Side-chain substitutions in a nanobody against a Tubby C-terminal domain-containing protein

The site on this Tubby C-terminal domain-containing protein from Bacillaceae poses a mixed chemical problem. Its strands and adjoining loops place aliphatic and aromatic groups beside hydroxyls, amides and charges, so a binder must cover nonpolar surface while compensating for the water it displaces from polar groups. The binder here is a 115-residue nanobody. All structures and binding effects are computed estimates, and experiments would be needed to confirm them.

Target sequence: MSFDFFYDVPTRITSNVEIDILNKDRKVEYQIQKYHRNIWQKLLALHFTTWFINVSLKDMNETKLEVAEDIGVAKRKWKLNGLSELQGVILTDTSKFKMSEKKLEFSYQGKQYLISKQTSSKQTSFYEGTDLIVVMEENSKTPPRTNYITLEKESCLPIPTILTMLHLFEIGV

Starting nanobody: QLQLVESGGGLVQAGGSMRLSCAASRNINNYVVGWHRQAPGKQRELVAKIIARFTEYADSVKGRFTISRDNTKNTVYLQMNSLKVEDTAVYYCAAKDIPLDEEYWGQGTQVTVSS

Computed backbone of the complex, before any changes:
Amino acid sequence: MSFDFFYDVPTRITSNVEIDILNKDRKVEYQIQKYHRNIWQKLLALHFTTWFINVSLKDMNETKLEVAEDIGVAKRKWKLNGLSELQGVILTDTSKFKMSEKKLEFSYQGKQYLISKQTSSKQTSFYEGTDLIVVMEENSKTPPRTNYITLEKESCLPIPTILTMLHLFEIGV
Amino acid sequence: QLQLVESGGGLVQAGGSMRLSCAASRNINNYVVGWHRQAPGKQRELVAKIIARFTEYADSVKGRFTISRDNTKNTVYLQMNSLKVEDTAVYYCAAKDIPLDEEYWGQGTQVTVSS
């Protein structure tokens, strides 16, 4: 099966270890990292491992191309704050019953976007409106695992932004 | 509205093969399309599903059943090989539009596997 990008997800999602994202030629094209904005976020995350999930993605020149920052209070939300035209866009966890399905949604330029995964499935689907634009497939339900990412259709979203959102969905939703 | 019509069911001996077809009234590439089955006295269960090029199968049918699609005909197939008596059920085609949270179902086709 063909894919455009892949990366390994470590067993412990609390790790701030930098993760290489490889292209289809098996060359590292991006690096992605979870981080905490300050020591208080880090200390609280030791007990609540899914709290304060911030993600940054950089190219091989160390340029941060995309950033998703945790801004959630009552609901889980992230704000994009990178170099893309999506700066300021809010991503919202709209999952109702995470035992069955996980969802992350946002609006951009009049279009609705949805990242969705049924909990029993190995596949994560990314929609632009009703169009399927990306599928991410995990090779195992249990970590450690490899995620394979396939771009199904052209989108107005930049690739660094797509990859950042998929990893955020993986570790924070 | 999306319409789904199943065909290809019938009687087959154990160890035999059968192919089910699900014809859609329009393009279904953006949908999650699946085959479900319901045996007498049992709950309806997912057998196989396909989205784009990606497939998943229930453990009970892995290696025996293959889901595929022909986008030029807006048709999804279920190839069933090495059939067992326990595969006897009504088989339903379903398509789900995940962003709109809409589900469409066919009328079902009976598959009976005799020993």

Residues are numbered sequentially along each chain, not by an antibody scheme. Each variant carries one substitution in the nanobody and is made from, and compared with, the best design so far, called the incumbent.

After N29R, the binder is predicted to hold the target more tightly than the starting design does. In CDR1, N29 has no persistent contact with the target, whereas the longer arginine hydrogen bonds to the backbone of target L132 and E152. Elsewhere, binder K49 switches its hydrogen bond from target Q118 to S121. Greater reach may account for the gain, although the new hydrogen bonds need not be its cause. N29R is carried forward.

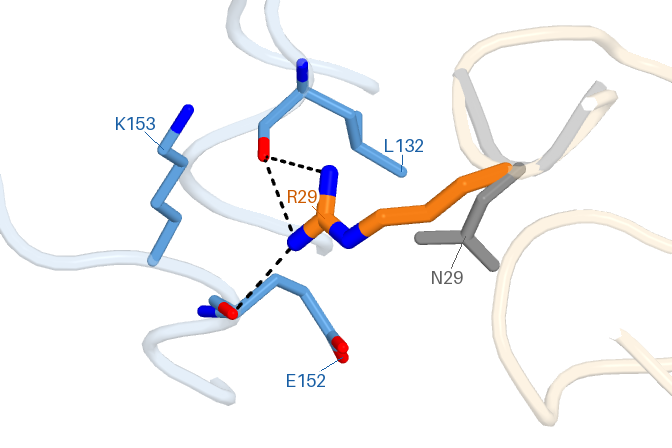
N29R beside target L132, E152 and K153, with the old side chain in gray, the new one in orange and target residues in blue. Here and below, any dashes link polar atoms that lie close in one sampled model; the text goes by what most predictions agree on, which may be fewer bonds.

As a result of R29W, predicted affinity holds. Tryptophan gives up the hydrogen bonds to the backbone of target L132 and E152 and only grazes E152. The contacts do not explain why this costs so little, but a large side chain may matter more here than any particular hydrogen bond. The incumbent keeps R29.

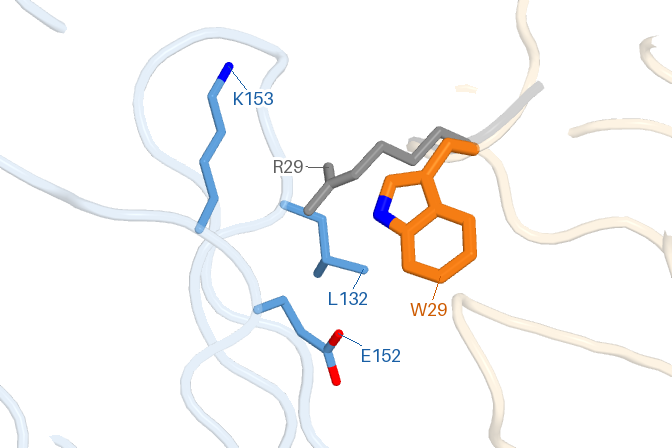
R29W beside target L132, E152 and K153.

With T55L, modelled binding deteriorates versus the incumbent. The backbone of T55, in CDR2, forms a hydrogen bond to target Q123. Leucine loses that bond and makes only glancing contact with target Q123 and E137. Because the lost bond belongs to the binder's main chain, the side chain probably acts indirectly, through the local shape of CDR2. T55 stays.

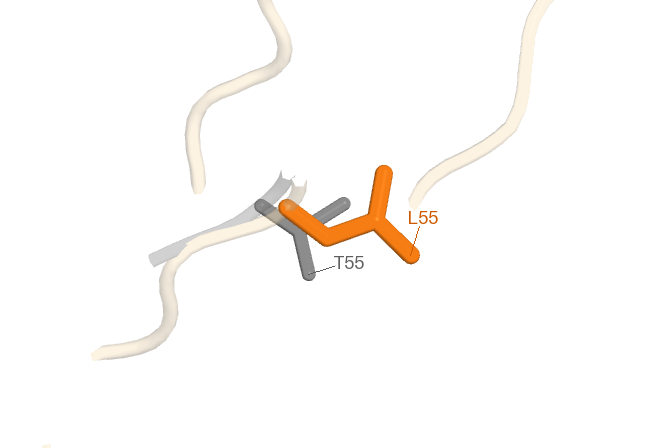
T55L, with no target residue near enough to be drawn.

If we introduce F54Y, we see much looser predicted binding. F54 in CDR2 rests against target Q123, V135, E137 and T150, all on strands. The tyrosine variant cannot be placed reliably on the target, so its contacts are unknown. Tyrosine adds only a hydroxyl, which suggests that the ring's tip lacks room or that a polar group there would shed water without finding a partner. F54 is retained.

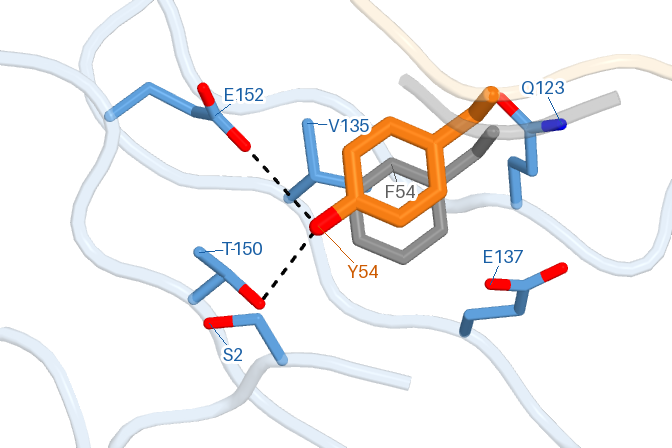
F54Y among target S2, Q123, V135, E137, T150 and E152.

After R53K, the binder is expected to grip the target more tightly than the incumbent does. Arginine at this CDR2 position forms a salt bridge with target E152. Lysine instead lies against target S2, near the N terminus, and hydrogen bonds to its side chain and backbone. The positive charge is conserved, so the benefit plausibly comes from how the slimmer side chain fits. A salt bridge can be worth little when both partners are otherwise well hydrated. R53K joins N29R in the incumbent.

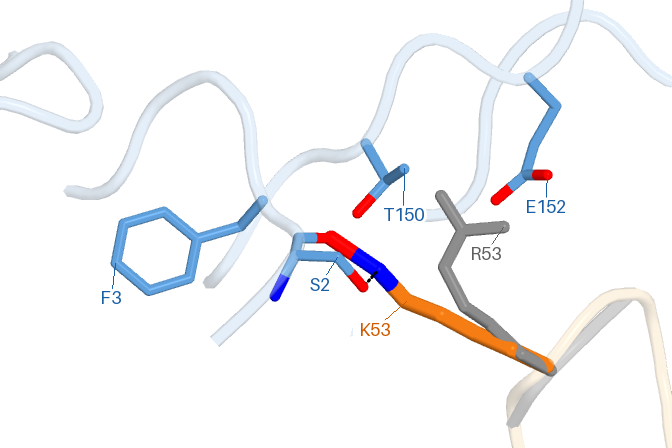
R53K with target S2, F3, T150 and E152.

As a result of D97L, computed affinity increases greatly. D97 in CDR3 scarcely reaches target T130, while leucine settles against it, and binder P99 gives up its own contact with that threonine. Leucine can cover the threonine methyl group without the cost of partly dehydrating a carboxylate. Both better packing and removal of the charge may contribute, and this variant does not separate them. The incumbent becomes N29R/R53K/D97L.

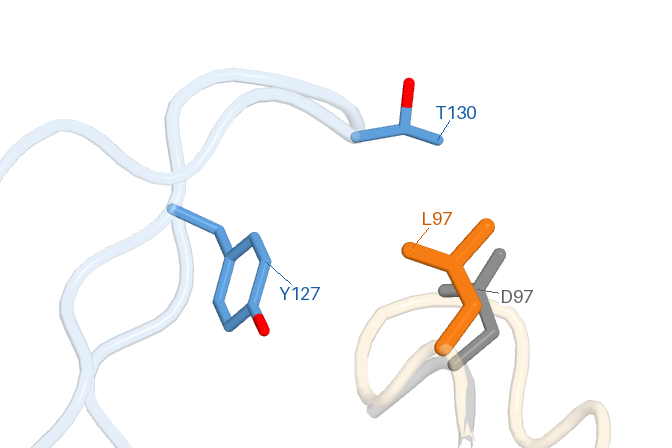
D97L beside target Y127 and T130.

With E56H, predicted binding weakens relative to the incumbent. E56 in CDR2 hydrogen bonds to target S121 and the backbone of K122, and lies against S121 and Q123. Histidine keeps none of this and merely brushes target S120, while binder K49 also loses its hydrogen bond to S121. A flexible carboxylate appears better suited than an imidazole ring to the hydroxyl and backbone donors of this loop. E56 stays.

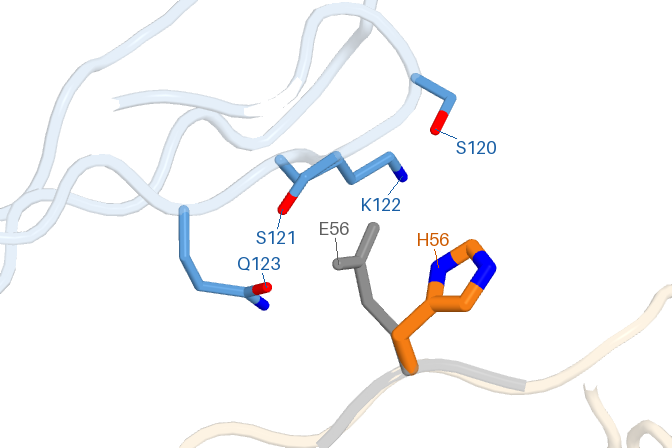
E56H with target S120, S121, K122 and Q123.

If we introduce N30E, the prediction is looser binding. N30 in CDR1 hydrogen bonds to target D131 and to the backbone of T130 and L132, fits against T130 and D131, and bonds through its own backbone to Y127. Glutamate preserves the Y127 and L132 bonds and gains a salt bridge with target K153, but it loses T130 and brings a negative charge close to D131. Binder R29 also loses its contacts with target L132 and K153. Repulsion and the disrupted network seem to outweigh the new ion pair, and N30 is kept.

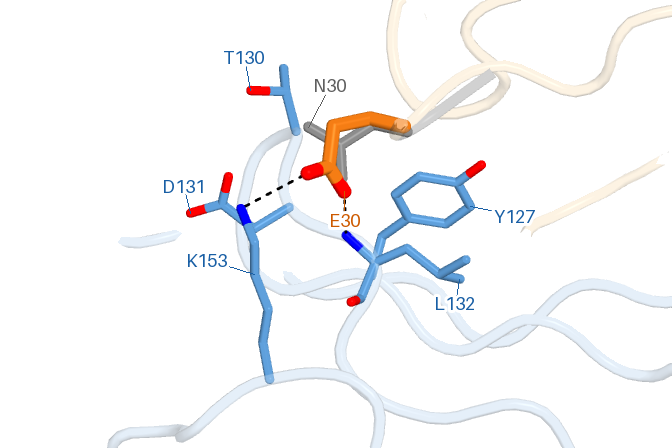
N30E with target Y127, T130, D131, L132 and K153.

After T55V, the modelled binder holds the target about as tightly as the incumbent does. Valine preserves the backbone hydrogen bond to target Q123 that leucine loses. Threonine and valine are similar in size and both branch at the beta carbon, so a compact, branched shape probably matters more here than the hydroxyl. The incumbent is unchanged.

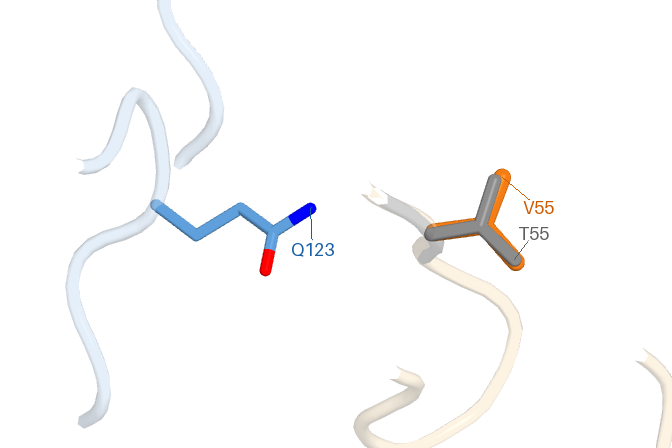
T55V beside target Q123.

As a result of A52W, predicted affinity decreases sharply. The methyl group of A52, in CDR2, sits against target E152, and with tryptophan no dependable arrangement of the complex emerges. The likeliest reading is steric: an indole ring cannot fit where the two proteins already meet across a side chain as short as alanine. A52 remains.

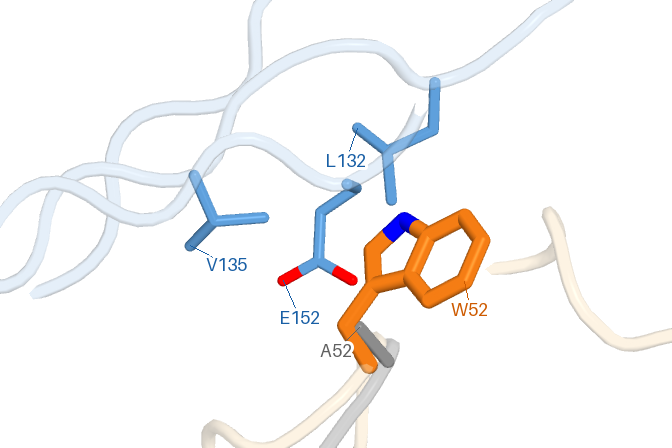
A52W laid onto the earlier design's pose, with target L132, V135 and E152.

With I98L, computed binding holds steady against the incumbent. Both isomers, at this CDR3 position, lie against the ring of target Y127, and in the variant binder P99 regains contact with target T130. The aromatic surface appears to accept either branching pattern in a nonpolar side chain of this size. The incumbent keeps I98.

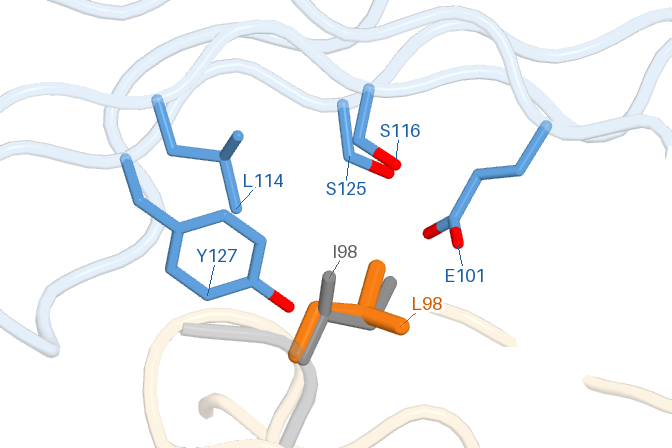
I98L with target E101, L114, S116, S125 and Y127.

If we introduce N30H, we see looser binding in the model. Histidine retains the hydrogen bonds to target Y127, D131 and the L132 backbone, and rests against D131 and L132. However, it loses asparagine's contacts with target T130, and binder R29 again parts from target L132 and K153. Since histidine brings no negative charge, repulsion alone is unlikely to explain the sensitivity of this position. N30 stays.

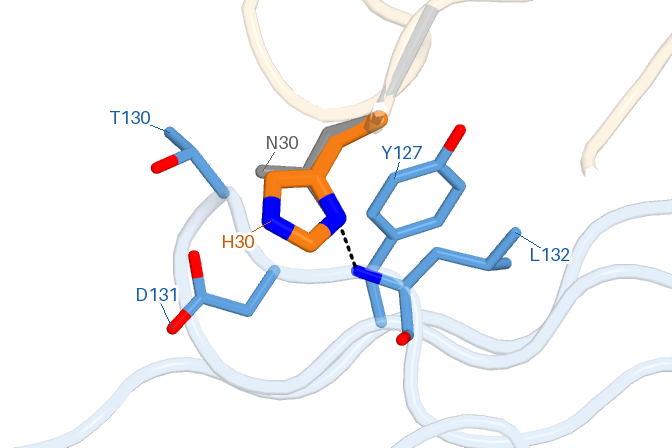
N30H with target Y127, T130, D131 and L132.

After K49H, the binder is predicted to hold on about as tightly as the incumbent does. This CDR2 position trades a hydrogen bond to target S121 for one to Q123, while binder E56 no longer lies against Q123. One polar contact seems to stand in for the other, with no net advantage. K49 is retained.

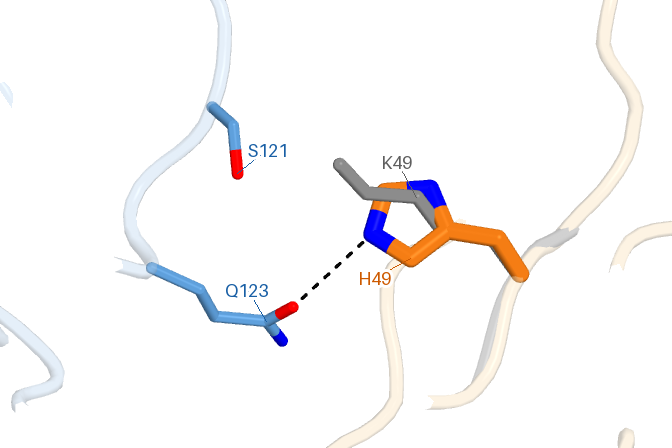
K49H beside target S121 and Q123.

As a result of I98N, expected affinity falls steeply. Isoleucine covers part of target Y127, whereas the asparagine variant yields no trustworthy bound structure from which to read contacts. Asparagine is roughly the shape of the tolerated leucine but ends in a polar amide, which points to nonpolar contact with the tyrosine as the requirement. I98 stays.

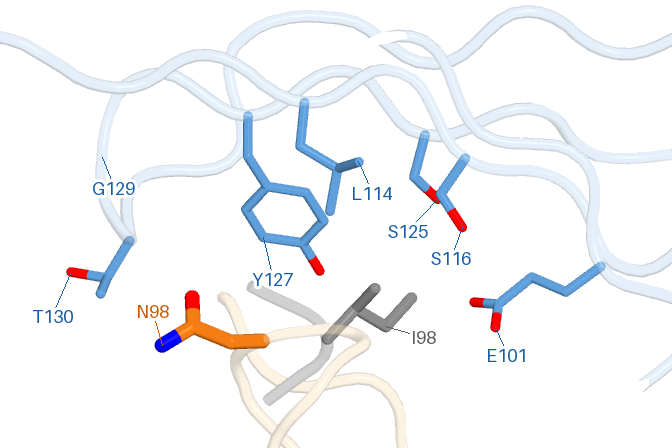
I98N laid onto the earlier design's pose, with target residues including L114, S125, Y127 and T130.

With N30K, predicted binding deteriorates versus the incumbent. Lysine forms a salt bridge with target D131 and both touches and hydrogen bonds to T130, but it loses asparagine's bonds to Y127 and to the backbone of T130 and L132. Binder R29 loses its contacts with target L132, E152 and K153, and binder K62 comes near the like-charged target K122. Binder F54 and P99 gain contacts with target E152 and T130, respectively. These scattered changes suggest a shift of the whole binder that charge pairing does not repay. The substitution is not kept.

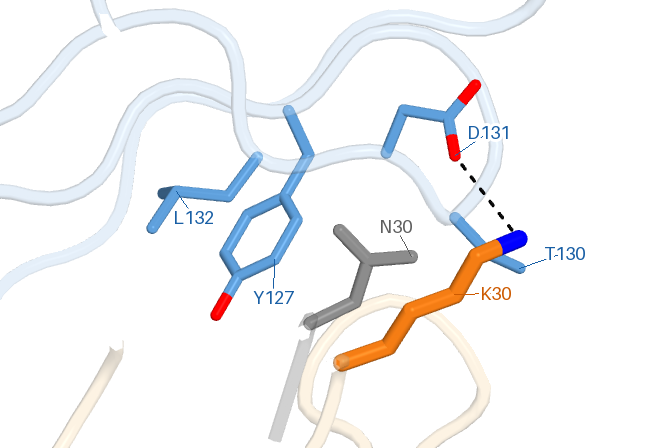
N30K with target Y127, T130, D131 and L132.

If we introduce N30M, the computed result is looser binding. Of asparagine's contacts, methionine keeps only the main-chain hydrogen bond to target Y127. Binder R29 also loses target E152 and K153, and binder P99 loses target G129. A thioether presumably cannot replace an amide that both donates and accepts hydrogen bonds. Every replacement tried for N30 loses the bond to the target T130 backbone and disturbs R29, consistent with a need for asparagine's particular length and geometry. N30 remains.

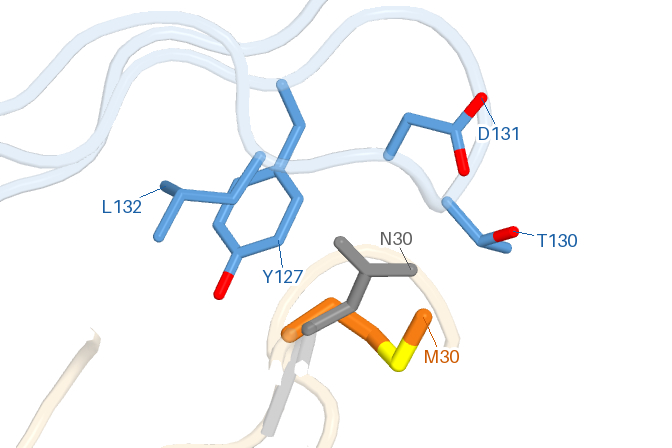
N30M with target Y127, T130, D131 and L132.

The best design overall is N29R/R53K/D97L. It is predicted to bind far better than the starting nanobody, and its interface is modelled with confidence.

Final nanobody: QLQLVESGGGLVQAGGSMRLSCAASRNIRNYVVGWHRQAPGKQRELVAKIIAKFTEYADSVKGRFTISRDNTKNTVYLQMNSLKVEDTAVYYCAAKLIPLDEEYWGQGTQVTVSS

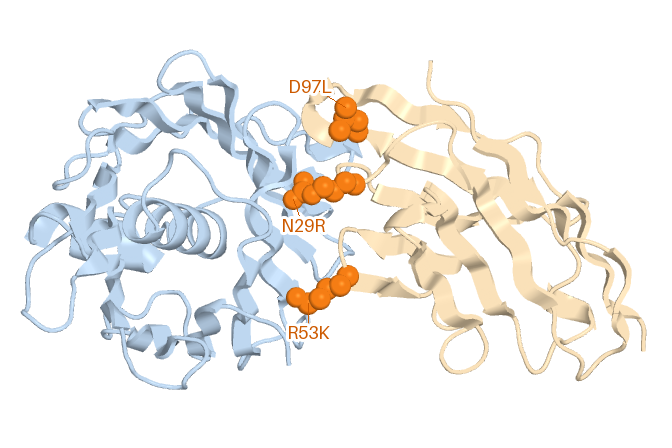
The whole final complex, with the target in pale blue, the binder in pale orange and the side chains changed by N29R/R53K/D97L as orange spheres.

Against this target, the predictions favor nonpolar contacts from CDR2 and CDR3 combined with closely fitted polar groups. Binder position 54 calls for phenylalanine over target Q123, V135, E137 and T150. Position 98 calls for isoleucine or leucine against target Y127, and position 97 does much better with leucine than aspartate beside target T130. The favored polar groups are asparagine at 30, along target T130 to L132, and glutamate at 56, against target S121 to Q123. Binder I51, P99 and L100 also contact the target, but their importance is untested.

Around these positions, the predictions favor a small residue at 52, lysine over arginine at 53, and threonine or valine at 55. There is more latitude at 29, where arginine and tryptophan perform alike, and at 49, which accepts lysine or histidine. The changes most to be avoided are a ring hydroxyl at 54, bulk at 52 and a polar amide at 98, followed by leucine at 55, histidine at 56 and any trade of the N30 hydrogen bond network for a salt bridge or a larger side chain.